# Substitutions in a minibinder against a sigma-70 ECF-like protein

The target was an RNA polymerase sigma-70 ECF-like HTH domain-containing protein from Xanthomonadales.

Target sequence: MSGQDTAITEVTVLLAAAHAGDPGAWDRIYARLYRDFHRIAQAQVRRYGDRAFSPTSLVSEAWLRLAGSAAAASNRQHLTALLARAMRYALLDEARQRLADKRGGRDAAGALEDAAGVASPLTQLLALDQALDRLTALDARLGRVVELRYFGGCGEEEIARLHAVDVRTVRRDWRRARAFLLRQLGDTDLAI

Starting binder sequence: SREDEERARRFLKRLGEETRRQAEEIVEAGERRGISLEAVEEAMRILLDTARAKIEIFFFLLR

This is the structural model for those sequences.
């Protein structure tokens, strides 16, 4: 029995205790998984950082955003996916704020970016979020498949179990969702 | 698949062309406006980070 298998079992037990209302279970989950959460935050800050967050502050902000919705998590991987999504929403909120601030102020680099038509990396996340909103409005199941797969890192079989459907249904949904997203992102600035 | 390969090749070609054009405009506008080399470098860094983000999203959708 590997130490990783023991750790996974422990988190599942802590989640059950947390769902049962055990005081302090959420704090123990946070402490147990903090290093994993911090590694994910480091990757997101490196990719999309705009100095609004350190990795530490991004984990903290994402955990606060996750609070009540963490109750939906059934295992470590699902919780980690929800946290990764919360991190992206925190970065997205900062992107929206910076776009509003950019219209009120300019610097030399910003002037060059404007002249060349350069968007920010966070604008790409916003475009994806908007495309996901449109997809979800058309078919909520397709939206959920993308949320779990892209943000949550869930595989097809895990999604099938979470949604109580055949894995072939998940594969079909993904193909449909992918086609929609590729088309939508081509319309906004991702040349597809 | 063959279709995905063709879509990826088209995407990378368009991204490369657009990125080159944008980089050229950053340099030209910086020269015209007398903007510091540090600001030109920062704008170029943002351009490259944006291209990376586009690649990451696109190739995720192909998986």
């Amino acid at each position: 029995m590997s130490g990783q298998d023991t750790a996974i079992t422990e988190v599942t037990v802590l989640l059950a205790a947390a769902h049962a209302g055990d005081p302090g279970a959420w704090d123990r989950i946070y402490a147990r998984l903090y290093r994993d959460f911090h590694r994910i935050a480091q990757a997101q800050v490196r990719r999309y950082g705009d100095r609004a967050f350190s990795p530490t502050s991004l984990v903290s902000e994402a955990w606060l955003r996750l609070a009540g919705s963490a109750a939906a998590a059934s295992n470590r991987q699902h919780l980690t996916a929800l946290l990764a999504r919360a991190m992206r929403y925190a970065l997205l909120d900062e992107a929206r704020q910076r776009l509003a601030d950019k219209r009120g102020g300019r610097d030399a680099a910003g002037a060059l970016e404007d002249a060349a038509g350069v968007a920010s990396p966070l604008t790409q996340l916003l475009a994806l979020d908007q495309a996901l909103d449109r997809l979800t409005a058309l078919d909520a199941r397709l939206g959920r498949v993308v949320e779990l797969r892209y943000f949550g890192g869930c595989g097809e079989e895990e999604i099938a179990r979470l949604h109580a459907v055949d894995v072939r249904t998940v594969r079909r949904d993904w193909r449909r969702a992918r086609a929609f997203l590729l088309r939508q992102l081509g319309d906004t600035d991702l040349a597809i | 698949s063959r279709e995905d390969e063709e879509r990826a090749r088209r995407f990378l070609k368009r991204l490369g062309e657009e990125t080159r054009r944008q980089a050229e405009e950053i340099v030209e506008a910086g020269e015209r406006r007398g903007i510091s080399l540090e600001a030109v470098e920062e704008a170029m860094r943002i351009l490259l980070d944006t291209a990376r983000a586009k690649i990451e999203i696109f190739f995720f959708l192909l998986r």

All structures and binding outcomes reported here were computed by a model, and none was measured.

## 1. Position 35

Carrying I to Q at position 35, the binder was predicted to bind far more weakly than the starting design. I35, in the loop between the binder's two helices, had packed against target L112, whereas the candidate could not be placed reliably on the target. A polar amide presumably made a poor partner for that leucine.

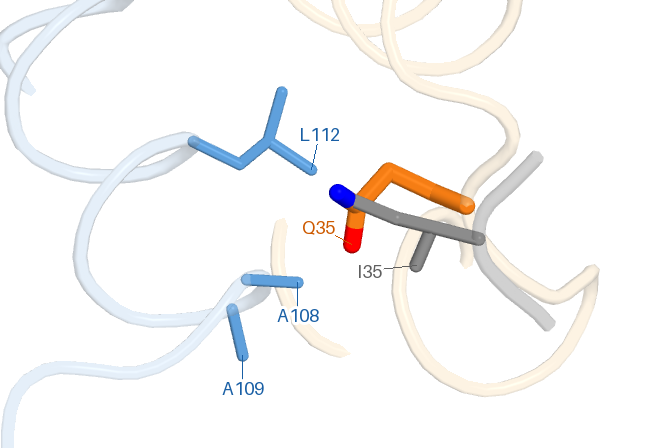
I to Q at position 35, with the old side chain in gray, the new one in orange, and target A108, A109 and L112 in blue. Only one of the repeated predictions is pictured each time, with dashes for its possible hydrogen bonds; the text counts only contacts that most of the models share.

## 2. Position 47

According to the model, L to F at position 47 likely diminished binding. L47, in the binder's second helix, had rested on target V118, and the candidate had no dependable bound structure. Because phenylalanine is also hydrophobic, the loss suggested a problem of size or shape.

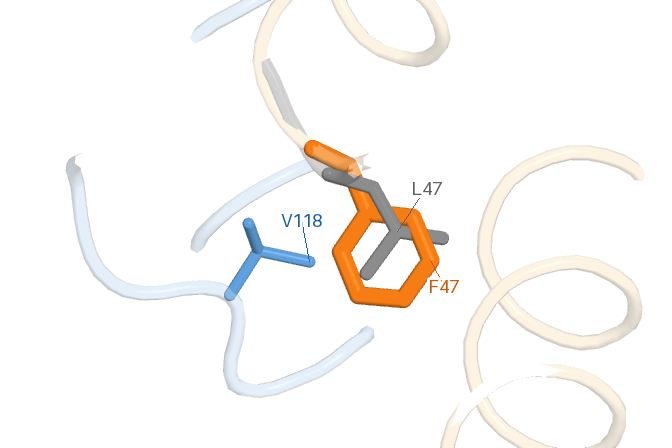
L to F at position 47 beside target V118, with the candidate overlaid on the earlier design's pose.

## 3. Position 57

Swapped into the starting design, I to K at position 57 severely impaired predicted binding. I57, in the second helix, had contacted target Q124 and L190. The candidate's placement was uncertain, but a plausible cost was the partial burial of a charge where a nonpolar side chain had been.

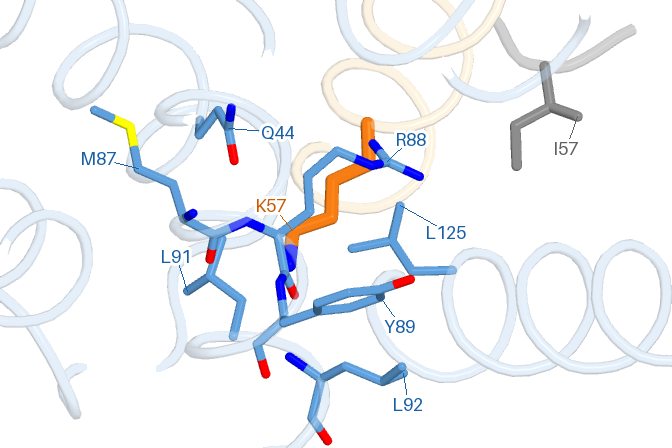
I to K at position 57, overlaid on the earlier pose, with target residues including Q44, R88, L91 and L125.

## 4. Positions 35 and 49

With I to M at position 35 and D to E at position 49, the binder was expected to be much weaker than the starting design. Loop residue I35 had touched target L112, and D49 in the second helix had touched target P121. Both substitutions kept the chemical class while lengthening the side chain, yet no clear binding mode emerged. Neither was tested alone, so the loss could not be assigned.

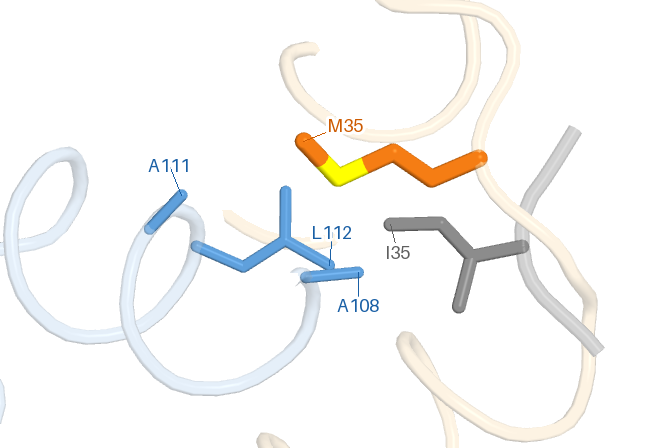
I to M at position 35, with target A108, A111 and L112.

## 5. Position 60

The model indicated that F to V at position 60 likely reduced binding by a large margin. F60, near the end of the second helix, had packed against target R149, Y150 and W174. The candidate's contacts could not be established, but valine was probably too small to replace a ring lying against an arginine and aromatic side chains.

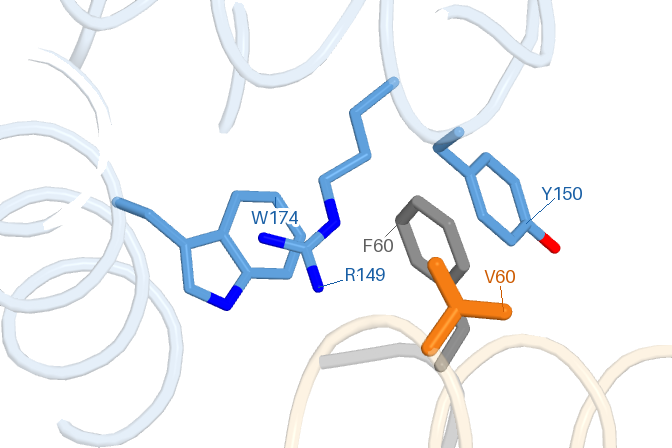
F to V at position 60, with target R149, Y150 and W174.

## 6. Positions 54 and 60

Introduced together into the starting design, K to V at position 54 and F to V at position 60 impaired modelled binding. K54, in the second helix, had lain against target Q124 and L190, and the F60 ring was again removed from its aromatic partners. The loss was smaller than with V60 alone, but neither candidate had a trustworthy pose, so contacts could not explain the difference.

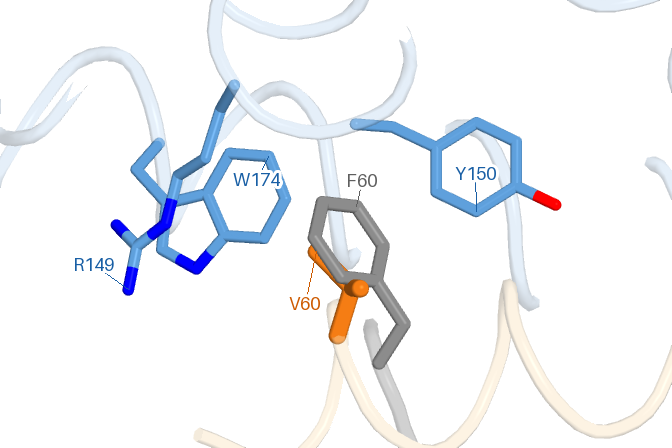
F to V at position 60 in the double substitution, with target R149, Y150 and W174.

## 7. Position 47

Carrying L to K at position 47, the binder was predicted to be far weaker than the starting design, which remained the best design so far. The leucine that had met target V118 gave way to a charged side chain, and the model found no reliable complex. Together with the phenylalanine result, this suggested that the site needed both nonpolar character and a leucine-like shape.

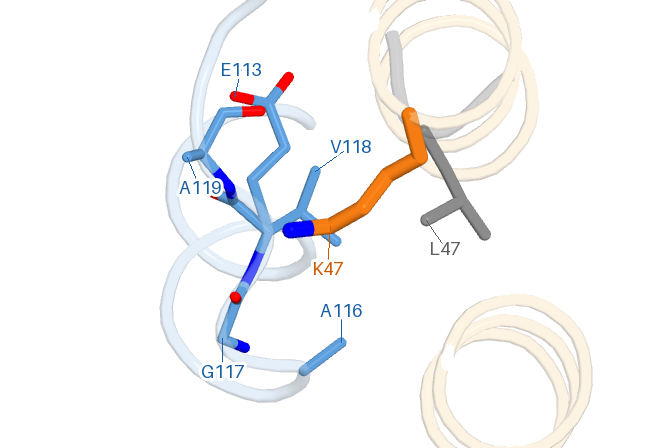
L to K at position 47, overlaid on the earlier pose, with target E113 and A116 to A119.

## 8. Position 46

By the model's account, I to S at position 46 likely enhanced binding, and the candidate became the best design so far. I46, in the second helix, had packed against target E113, and S46 kept that contact. A small hydroxyl group may have suited the charged glutamate better than a bulky hydrocarbon did. The gain came despite losses elsewhere: binder R7 and F58 no longer touched target I192, and binder R14 no longer touched target A191.

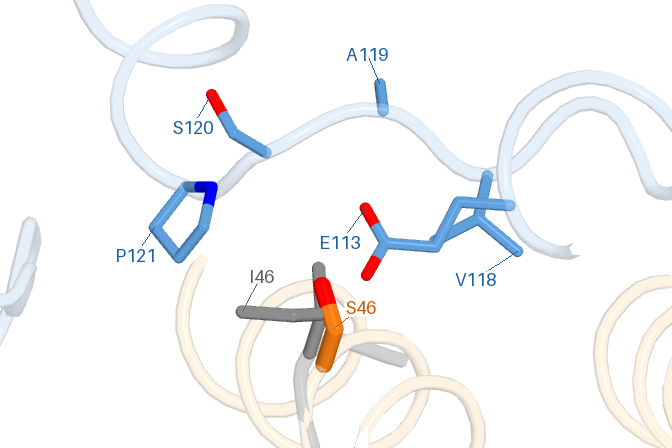
I to S at position 46, with target E113 and V118 to P121.

## 9. Positions 39 and 63

Swapped into the best design so far, A to W at position 39 and R to Y at position 63 sharply impaired predicted binding. A39, early in the second helix, had sat against target A108 and A109, while the backbone of the binder's terminal R63 had hydrogen-bonded to target W174. The candidate could not be positioned with confidence. Crowding by the new tryptophan was plausible, although the effects of the two substitutions were not separated.

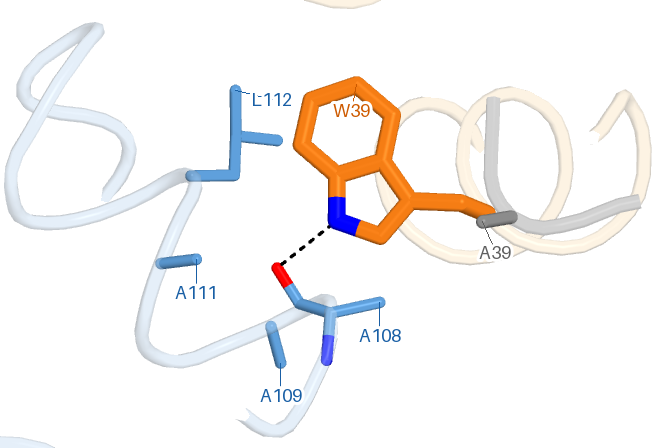
A to W at position 39, with target A108, A109, A111 and L112.

## 10. Position 39

With A to R at position 39, the binder was expected to be weaker than the best design so far. R39 still contacted target A108 but lost the contact that alanine had made with target A109. A methyl group apparently fitted this alanine-rich stretch of target helix better than a long, charged side chain.

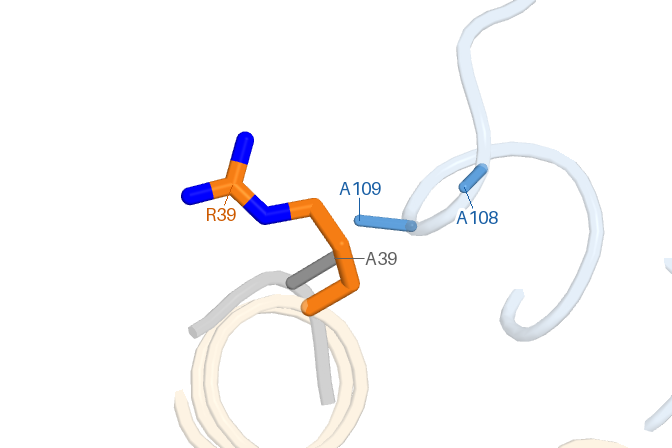
A to R at position 39, with target A108 and A109.

## 11. Positions 43 and 56

According to the model, A to Y at position 43 with E to A at position 56 likely diminished binding greatly. In the second helix, A43 had packed against target L112, whereas E56 had only grazed target R47. No dependable pose was obtained. The tyrosine may have been too large, or the lost negative charge may have mattered; this candidate could not distinguish the two.

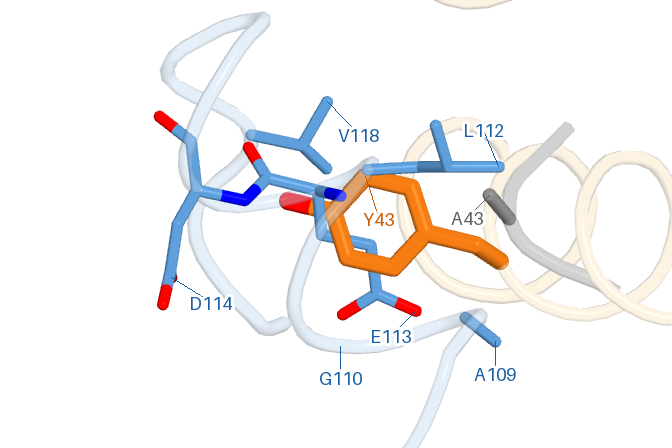
A to Y at position 43, overlaid on the earlier pose, with target residues including A109, L112, E113 and V118.

## 12. Positions 19 and 22

Placed in the best design so far, T to I at position 19 and Q to K at position 22 boosted predicted binding, and both were carried forward. In the first helix, T19 had made no consistent target contact, while I19 lightly touched the target's last residue, I192. K22 preserved the hydrogen bond that Q22 had made to the backbone of target G117, but its packing shifted from target A116 and V118 to G117 and I192.

Binder E18 also gained contact with target I192, and binder I26 with target L112, although binder R45 approached the like-charged target R51. Closer engagement of the target's C-terminal end was a possible explanation, but neither substitution could be credited alone.

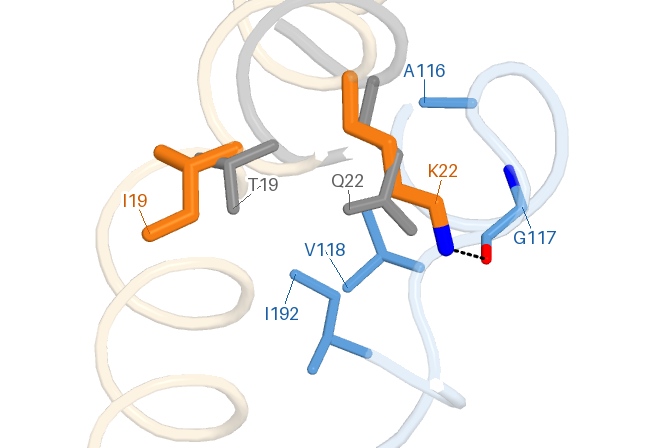
T to I at position 19 and Q to K at position 22, with target A116, G117, V118 and I192.

## 13. Position 56

Carrying E to D at position 56, the binder was predicted to be weaker than the best design so far. Both acids contacted target R47, so the local contacts did not explain the loss, though aspartate's shorter reach may have worsened the fit. Elsewhere, binder F11 lost its packing against target L190, binder R14 gained a hydrogen bond to the backbone of target G186, and binder R45 was no longer close to target R51.

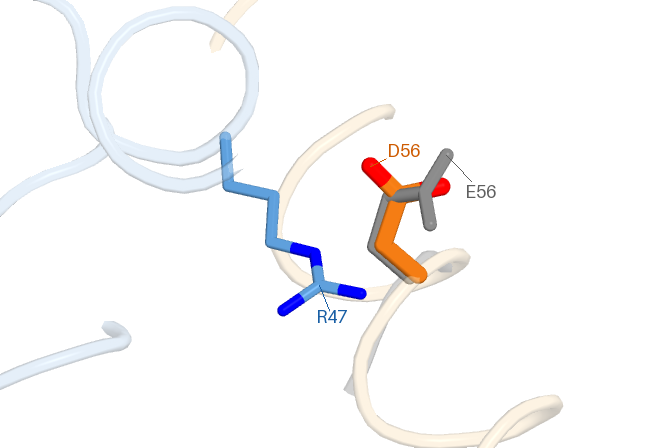
E to D at position 56, with target R47.

## 14. Position 50

The model indicated that T to S at position 50 likely enhanced binding, and the substitution was retained. T50, midway along the second helix, had hydrogen-bonded to the backbone of target A119 and packed against A119, S120, P121, Q124 and I192. S50 kept that bond and the packing against P121 and I192, and added hydrogen bonds to target Q124 and the backbone of I192. Removing the methyl group may have freed the hydroxyl to reach these partners.

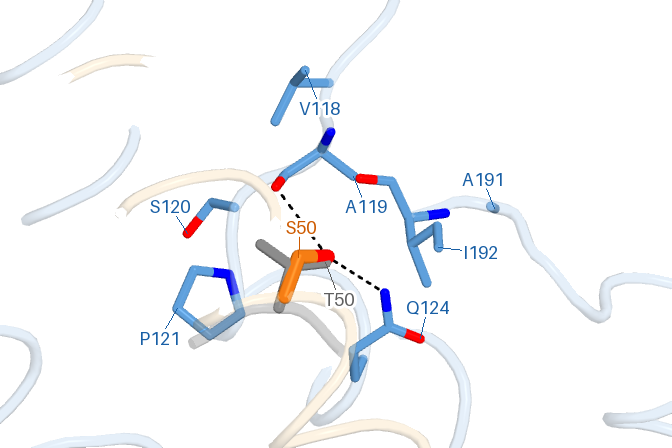
T to S at position 50, with target residues including A119, P121, Q124 and I192.

## 15. Positions 14 and 25

Swapped into the best design so far, R to D at position 14 and E to R at position 25 did not appreciably alter predicted binding, and neither was kept. In the first helix, R14 had only brushed target L190, and D14 made no lasting contact. R25 packed against target A116, as E25 had, and added a hydrogen bond to its backbone.

Gains and losses elsewhere may have cancelled. Among them, binder K54 gained a salt bridge with target D189 but lost a hydrogen bond to the backbone of target L185, and binder S50 lost its bond to target Q124.

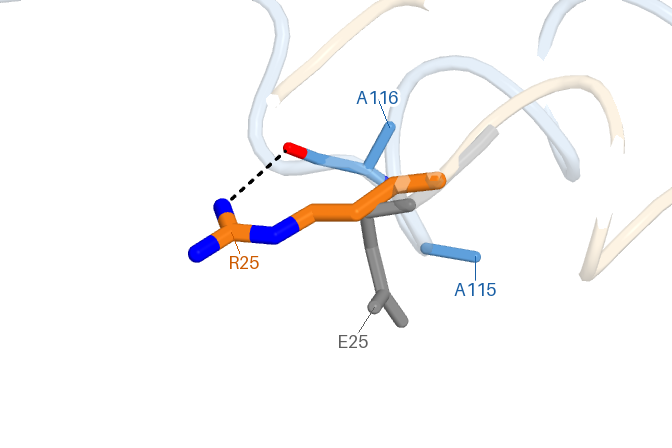
E to R at position 25, with target A115 and A116.

## Final design and predicted preferences

The best design overall was candidate 14, which carried I19, K22, S46 and S50. It had a confidently modelled interface and was predicted to bind far better than the starting design.

Final binder sequence: SREDEERARRFLKRLGEEIRRKAEEIVEAGERRGISLEAVEEAMRSLLDSARAKIEIFFFLLR

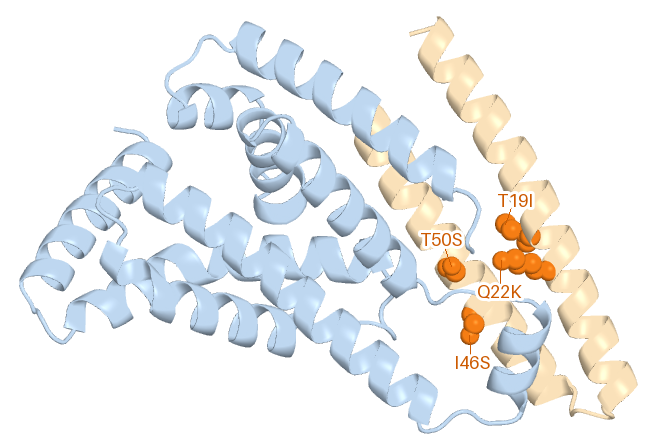
The final complex, with the target in pale blue, the binder in pale orange, and side chains that differ from the start as orange spheres.

The predictions favored an interface carried mainly by the binder's second helix and the preceding loop, with nonpolar side chains of well-matched shape. These were I35 against target L112, L47 against V118 and I192, I57 against Y48 and Q124, and the aromatic F60 against R47, R149, Y150 and W174. Alanine was favored at binder position 39 and, less certainly, at 43.

Among polar residues, the predictions favored serine at binder positions 46 and 50, which in the final model hydrogen-bonded to target E113 and Q124, respectively. Glutamate was preferred to aspartate at position 56, beside target R47. In the first helix, I19 and K22 were favored as a pair near target I192.

The predictions argued against glutamine at binder position 35, lysine at 47 or 57, phenylalanine at 47, a large side chain at 39, and replacing the ring at 60 with valine.